The target is a DUF2019 domain-containing protein from Actinomycetes.

Target sequence: MTSSVPPDVPALIERYEALAVAWDTEAVAKRANKIFDQLHAIALHLRPDAEGRKRLEALLAHPNRGVRLKAAGDCLAWASPAAVSALEELVTPRGRHSLSAETTLQEFRAGRMSVDW

Starting binder: MDEKEKKIIEALKAYIKKKGSEPVSIDIFIRRFDPSLGHPIILARVRTKNKKTEALIAEIEGGKITLRPATDDEKYIFNAEELE

Here is the predicted structure of the unmutated complex.
Amino acid sequence: MTSSVPPDVPALIERYEALAVAWDTEAVAKRANKIFDQLHAIALHLRPDAEGRKRLEALLAHPNRGVRLKAAGDCLAWASPAAVSALEELVTPRGRHSLSAETTLQEFRAGRMSVDW
Amino acid sequence: MDEKEKKIIEALKAYIKKKGSEPVSIDIFIRRFDPSLGHPIILARVRTKNKKTEALIAEIEGGKITLRPATDDEKYIFNAEELE
Repeated sequence: MTSSVPPDVPALIERYEALAVAWDTEAVAKRANKIFDQLHAIALHLRPDAEGRKRLEALLAHPNRGVRLKAAGDCLAWASPAAVSALEELVTPRGRHSLSAETTLQEFRAGRMSVDW
Repeated sequence: MDEKEKKIIEALKAYIKKKGSEPVSIDIFIRRFDPSLGHPIILARVRTKNKKTEALIAEIEGGKITLRPATDDEKYIFNAEELE
């Protein structure tokens, strides 16, 4: 019997998706940081759970390229092959977030990114 | 376009290395070339474990790329944009 209400995985994913859409278009650094912190907190809850990891990886196919970029970055915490593939698909064809995806891949592969924070 | 993009990526990687911080997120936006300035303007947001986000402007002149922090005015201009 649950005596507290941890957010269930579907609810966390729904909230993550909405926040990632907002993050994608937020130009003001302070507001973007606030959204990023919320996304990171959700990712931390999902990361240890197999269903959570699967649901986050499902966002790698999201129609919004910003959602794909953010989800791929979070899935790098367990070196997700799907996340690497999603980043590669953002690099080519060229479009929104292509430079971000390419730079992220280069830094990740070189071991210069902190992915499990 | 491809050559310009690679130079921007190389400049950004050099900037990150110079700062000595490991990034947790790299988010690059490119705005249209401003004819009055003679160089492209790009906004990059780099996030580290210490939650410091930097907005950076890439200035390209004579095949040389420099990155500098965006001014306050420049920070209000930028929206996410697709690559040209």

All structures and binding effects described here are computed estimates and would need to be confirmed by experiment.

## Mutant 1: A80V

A80V, in a binder loop, is expected to reduce affinity. Neither the starting design nor the mutant docks in a reliable orientation, so no contact can explain the cost of the larger, branched side chain. The starting design remains the reference.

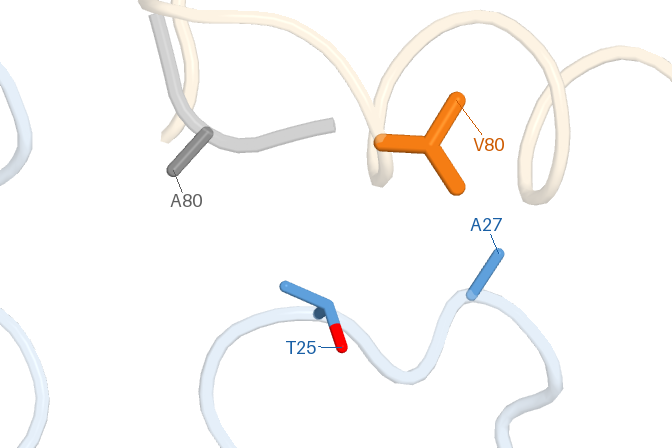
A80V near target T25 and A27, with the old binder laid onto the new pose; in close-ups the old side chain is gray, the new one orange and target residues blue. Here and below, any dashes link polar atoms that lie close in one sampled model; the description keeps to bonds found in a majority of the models.

## Mutant 2: V24L, R47K, K51R

The predicted effect of V24L in the binder's first strand, R47K in its second strand and K51R in a loop is negative. Each mutation preserves hydrophobic character or charge, and the binding mode stays uncertain. None is kept.

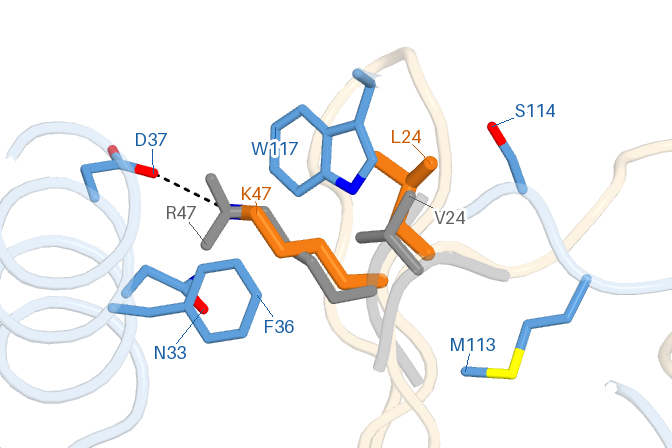
R47K and V24L with target N33, F36, D37, M113, S114 and W117.

## Mutant 3: V24I, I28T, K51Q

Combining V24I and I28T in the first strand with the loop mutation K51Q is computed to be unfavorable. The strand gains a hydroxyl and the loop loses a charge, but without a dependable complex the cause cannot be traced. The reference is unchanged.

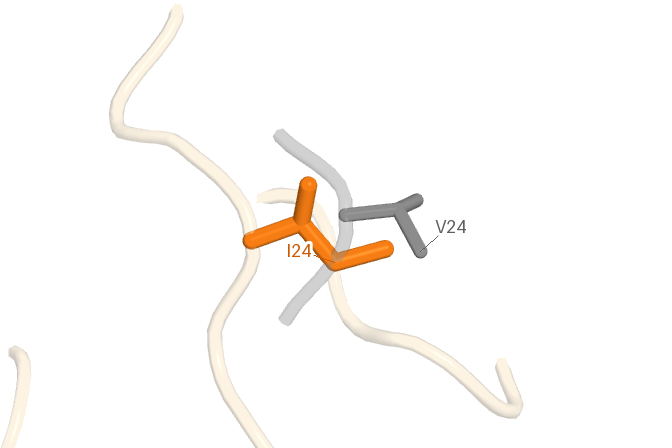
V24I, with the old binder laid onto the new pose and no target residue close enough to draw.

## Mutant 4: T53M

The loop mutation T53M is predicted to boost binding. A well-defined complex now appears, in which binder M53 packs against target F36 and hydrogen-bonds through its backbone to target N33. Methionine's long, flexible side chain plausibly reaches an aromatic surface that the short threonine could not. This mutant becomes the reference.

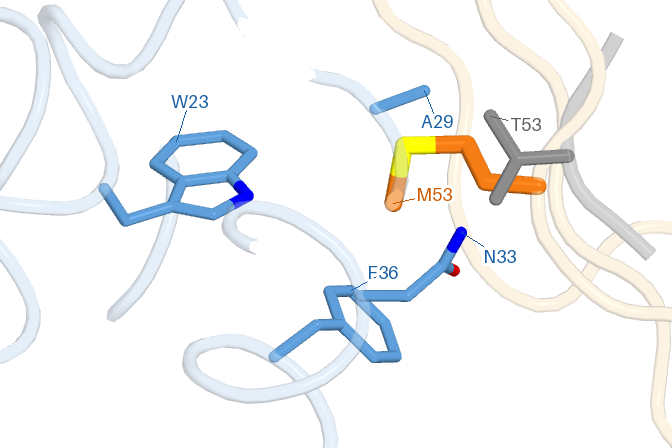
T53M with target W23, A29, N33 and F36.

## Mutant 5: K6R, I28V, E81S

With K6R in the first helix, I28V in the first strand and E81S in a loop, the modelled interface improves. Binder positions 6 and 81 make no lasting contact before or after. V28 preserves the isoleucine's packing against target L99 and its backbone hydrogen bond to target S100, while neighboring binder F29 gains contact with target D24. The smaller valine may let the strand settle, although its contribution is not isolated. All three are carried forward.

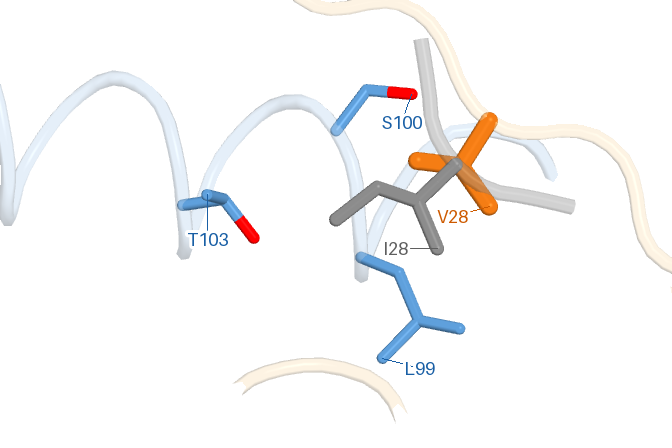
I28V with target L99, S100 and T103.

## Mutant 6: I26K

I26K, in the first strand, is expected to reduce affinity sharply. The binder's isoleucine rests against target T103 and E107; with lysine, the complex is no longer reliably placed. A positive charge might seem a good match for E107, but the site appears to need compact nonpolar packing. I26 stays.

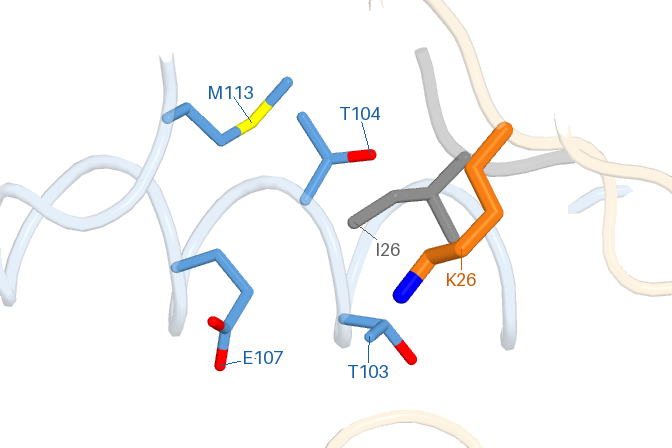
I26K laid onto the earlier design's pose, with target T103, T104, E107 and M113.

## Mutant 7: R45Y, R47K, E84N

R45Y and R47K in the second strand, with E84N at the C-terminus, are computed to be strongly unfavorable. In the reference, binder R45 hydrogen-bonds to the backbone of target W23 and E26 and lies against W23 and A32. Binder R47 touches target F36 and forms a salt bridge with D37, whereas binder E84 only grazes target R96. The mutant has no well-defined binding mode and is discarded. Tyrosine cannot reproduce arginine's array of hydrogen-bond donors, which makes R45Y a plausible cause.

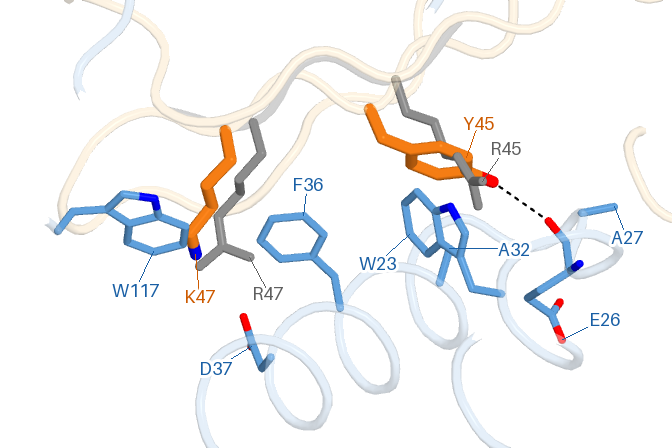
R45Y and R47K with target W23, E26, A27, A32, F36, D37 and W117.

## Mutant 8: K13L, F29R, K75N

Together, K13L in the first helix, F29R in the first strand and K75N in the second helix are expected to enhance affinity. Leucine 13 gives up a hydrogen bond to target Q106, but removes a positive charge near target R112 and packs against E107. Binder F29 lay against target D24, R96 and H97; arginine instead forms a salt bridge with D24 and hydrogen-bonds to its backbone, despite the like charge of R96 nearby. Position 75 has no stable contact either way.

Elsewhere, binder M1 and R47 gain packing while I8 and I9 each lose a contact. Better charge matching may underlie the net gain, and this mutant becomes the reference.

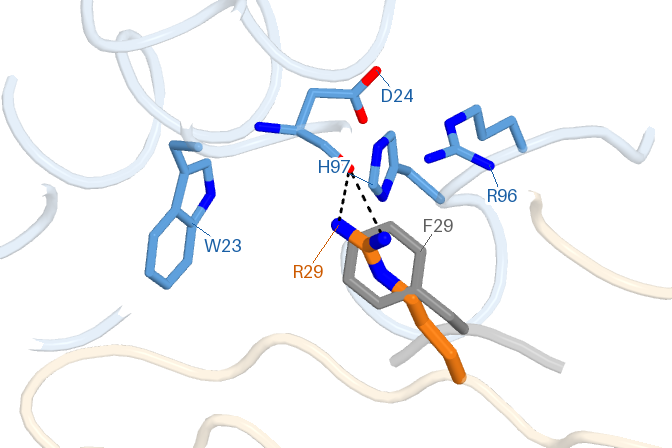
F29R with target W23, D24, R96 and H97.

## Mutant 9: L13I, V28I, A80I

The modelled interface deteriorates with L13I, V28I and A80I. Binder residue 13 shifts from target E107 to T103, residue 28 adds T103 to its contacts, and residue 80 stays out of steady contact. Binder K17 gains a salt bridge with target E107 but also approaches R112. Meanwhile, binder E5 loses its salt bridge with target R94, and binder R47 leaves target W117. These losses may outweigh the added packing, and the reference stands.

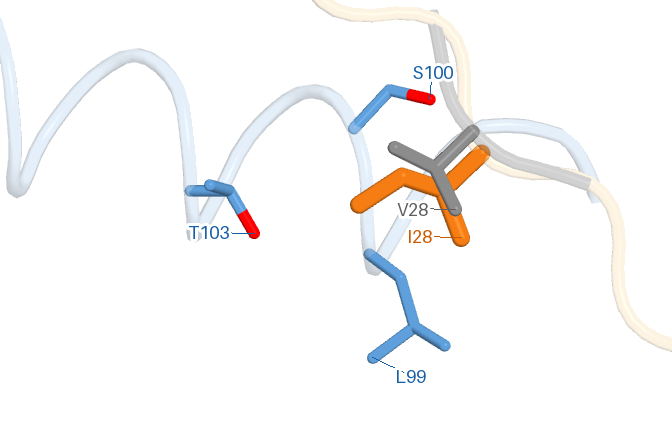
V28I with target L99, S100 and T103.

## Mutant 10: V24K

V24K is predicted to diminish binding. The binder's valine contacts target S114 and W117; lysine retains only W117, and binder K49 loses its own contact with that tryptophan. A short, branched side chain probably fits this strand position better than a long, charged one, so V24 is retained.

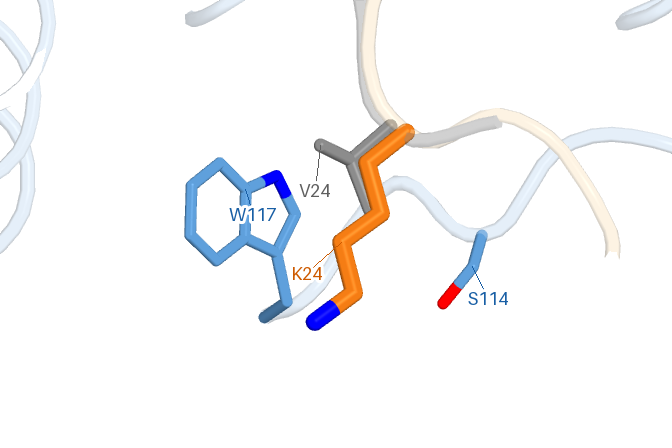
V24K with target S114 and W117.

## Mutant 11: L13I, I26H, R45P

For L13I, I26H and R45P, the predicted effect is strongly negative. No reliable complex remains to replace the reference, where binder L13 meets target E107, binder I26 meets target T103, E107 and M113, and binder R45 bonds to the target backbone. Histidine puts a polar ring into a packing site, while proline removes the arginine's donors and may distort the strand. Either could account for the loss.

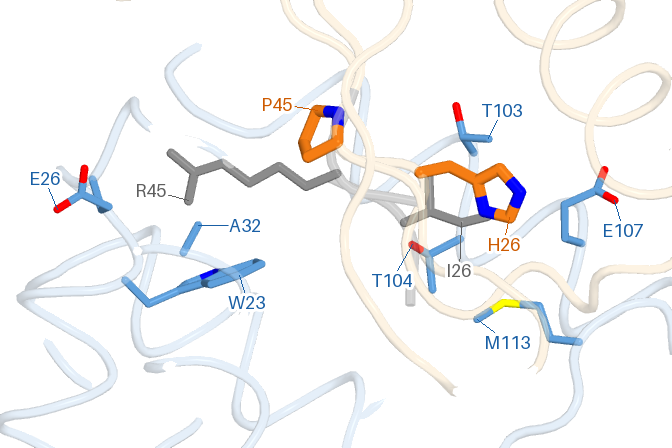
I26H and R45P laid onto the earlier design's pose, with target W23, E26, A32, T103, T104, E107 and M113.

## Mutant 12: S25A, I26E, V28G

S25A, I26E and V28G, all in the first strand, are expected to reduce affinity greatly. The original residues contact target F36, the T103/E107/M113 patch and L99/S100, respectively, and the mutant has no dependable orientation. Glutamate would bring a negative charge beside target E107, while glycine removes the side chain facing L99 and may loosen the strand. The mutations are dropped.

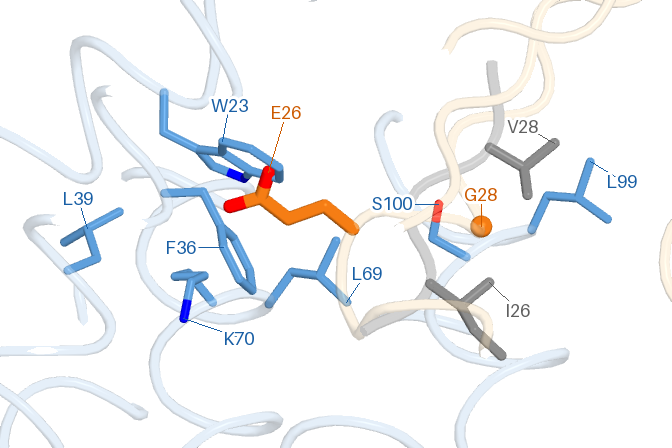
I26E and V28G laid onto the earlier design's pose, with target W23, F36, L39, L69, K70, L99 and S100.

## Mutant 13: M1I, E22G, D27M

The modelled interface deteriorates markedly with the loop mutations M1I and E22G and the strand mutation D27M. Binder residue 1 keeps target L99 but loses E102. Glycine 22 gives up packing against target R112 and M113, though its backbone bonds to S114. Methionine 27 keeps target W23 and adds H97, but lacks the aspartate's hydrogen bond to S100.

Binder E5 also loses its salt bridge, and binder R29 its bond to the target backbone. Scattered new contacts apparently do not repay these polar losses, and the reference is kept.

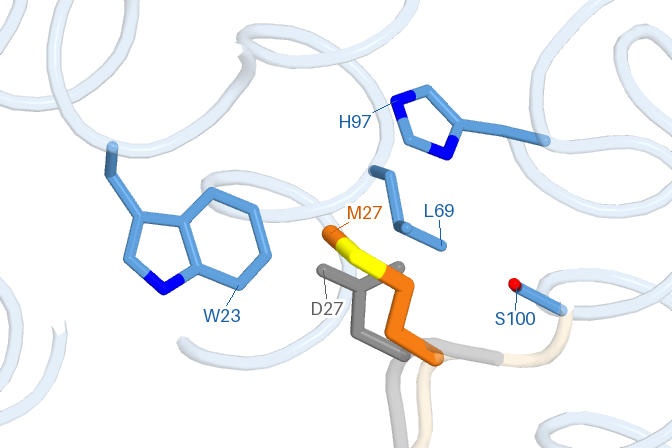
D27M with target W23, L69, H97 and S100.

## Mutant 14: I9L, I26L, E82L

I9L in the first helix, I26L in the first strand and E82L in the final loop are predicted to diminish binding substantially. Binder residue 9 moves from target L99 to T103, residue 26 keeps the same partners, and L82 merely brushes target R96. The salt bridge from binder E5 to target R94 disappears, as does packing between binder K52 and target N33. These modest changes do not fully explain so large an effect. The mutant is set aside.

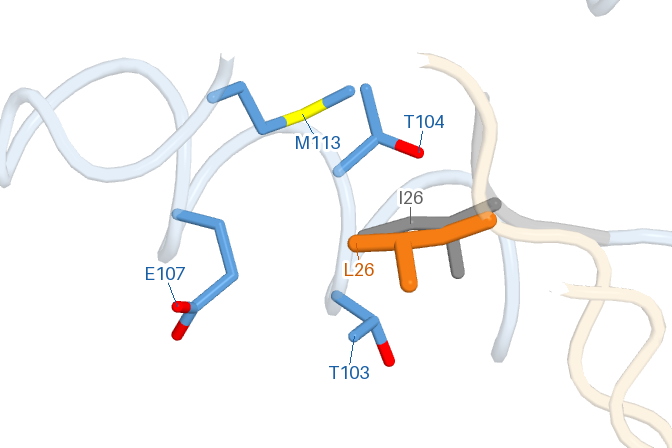
I26L with target T103, T104, E107 and M113.

## Mutant 15: P23L, R47K, E82T

P23L, just before the first strand, is computed to be favorable in combination with R47K and E82T. Leucine 23 keeps the backbone-to-backbone hydrogen bond with target S114 and adds packing against E107 and M113. Lysine 47 loses target W117 but preserves the F36 contact and D37 salt bridge, and adds a hydrogen bond to N33. Residue 82, previously without a steady partner, bonds through its backbone to target R96.

Binder D27 also gains a hydrogen bond to target H97, while binder E22 and V24 give up contacts with target S114. All three mutations enter the reference. Since R47K was also in mutants 2 and 7, its effect may depend on context, or its companions may have caused those predicted losses.

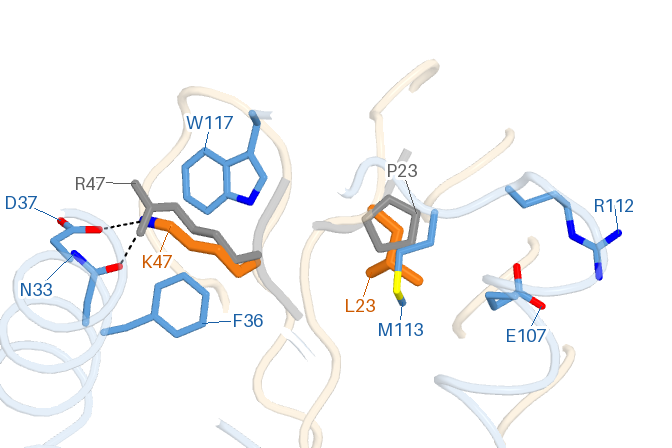
R47K and P23L with target N33, F36, D37, E107, R112, M113 and W117.

## Mutant 16: R45L, K47E, E84Q

R45L, K47E and E84Q have a strongly negative predicted effect. Binder R45 had bonded to the backbone of target E26 and A27, K47 had paired with target D37, and E84 with target R94. None of the replacements holds a steady contact. The binder shifts, gaining some packing but losing both hydrogen bonds from its D27. Leucine's lack of side-chain donors, a negative charge facing target D37 and a neutralized salt bridge could all contribute. The reference is unchanged.

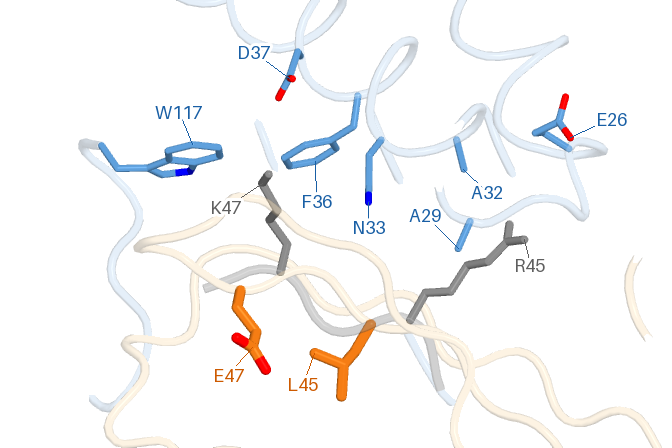
R45L and K47E with target E26, A29, A32, N33, F36, D37 and W117.

## The final design

Mutant 15 is the best design overall, with a confidently modelled interface and far better predicted binding than the start. It carries K6R, K13L, P23L, I28V, F29R, R47K, T53M, K75N, E81S and E82T.

Final binder: MDEKERKIIEALLAYIKKKGSELVSIDVRIRRFDPSLGHPIILARVKTKNKKMEALIAEIEGGKITLRPATDDENYIFNASTLE

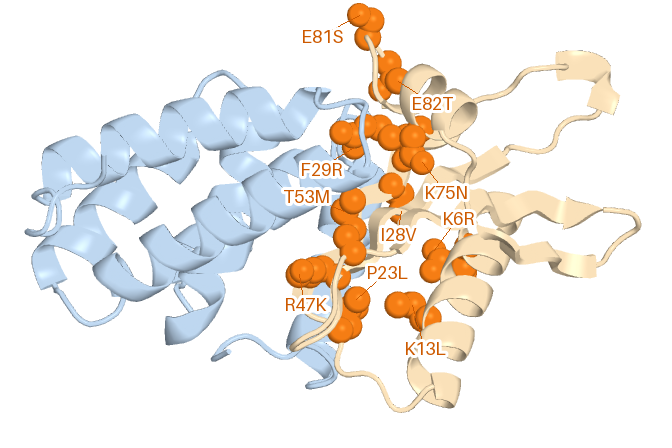
The whole final complex, with the target pale blue, the binder pale orange and side chains that differ from the start as orange spheres.

## What the predictions favor

The predictions favor nonpolar binder side chains along the target's L99–E107 helix and nearby M113, supplied by M1, I9, L13, L23, I26, V28 and I30. Binder V24 covers target F36 and W117, and M53 lies against target A29 and N33. Single mutations give the clearest support, favoring methionine over threonine at 53 and branched hydrophobic residues over lysine at 24 and 26.

Around this packing, the modelled interface uses specific polar partners: binder D27 for target H97 and S100, R29 and R45 for the target backbone around D24–A27, a positive residue at 47 for target D37, and E5 and E84 for target R94. Evidence for these comes from combined mutations and is less direct.

The predictions argue against charge or polar rings at binder position 26, glycine at 28, replacing D27 or R45, and an acidic residue at 47. Added hydrophobic contact is not expected to suffice when hydrogen bonds and salt bridges are lost with it.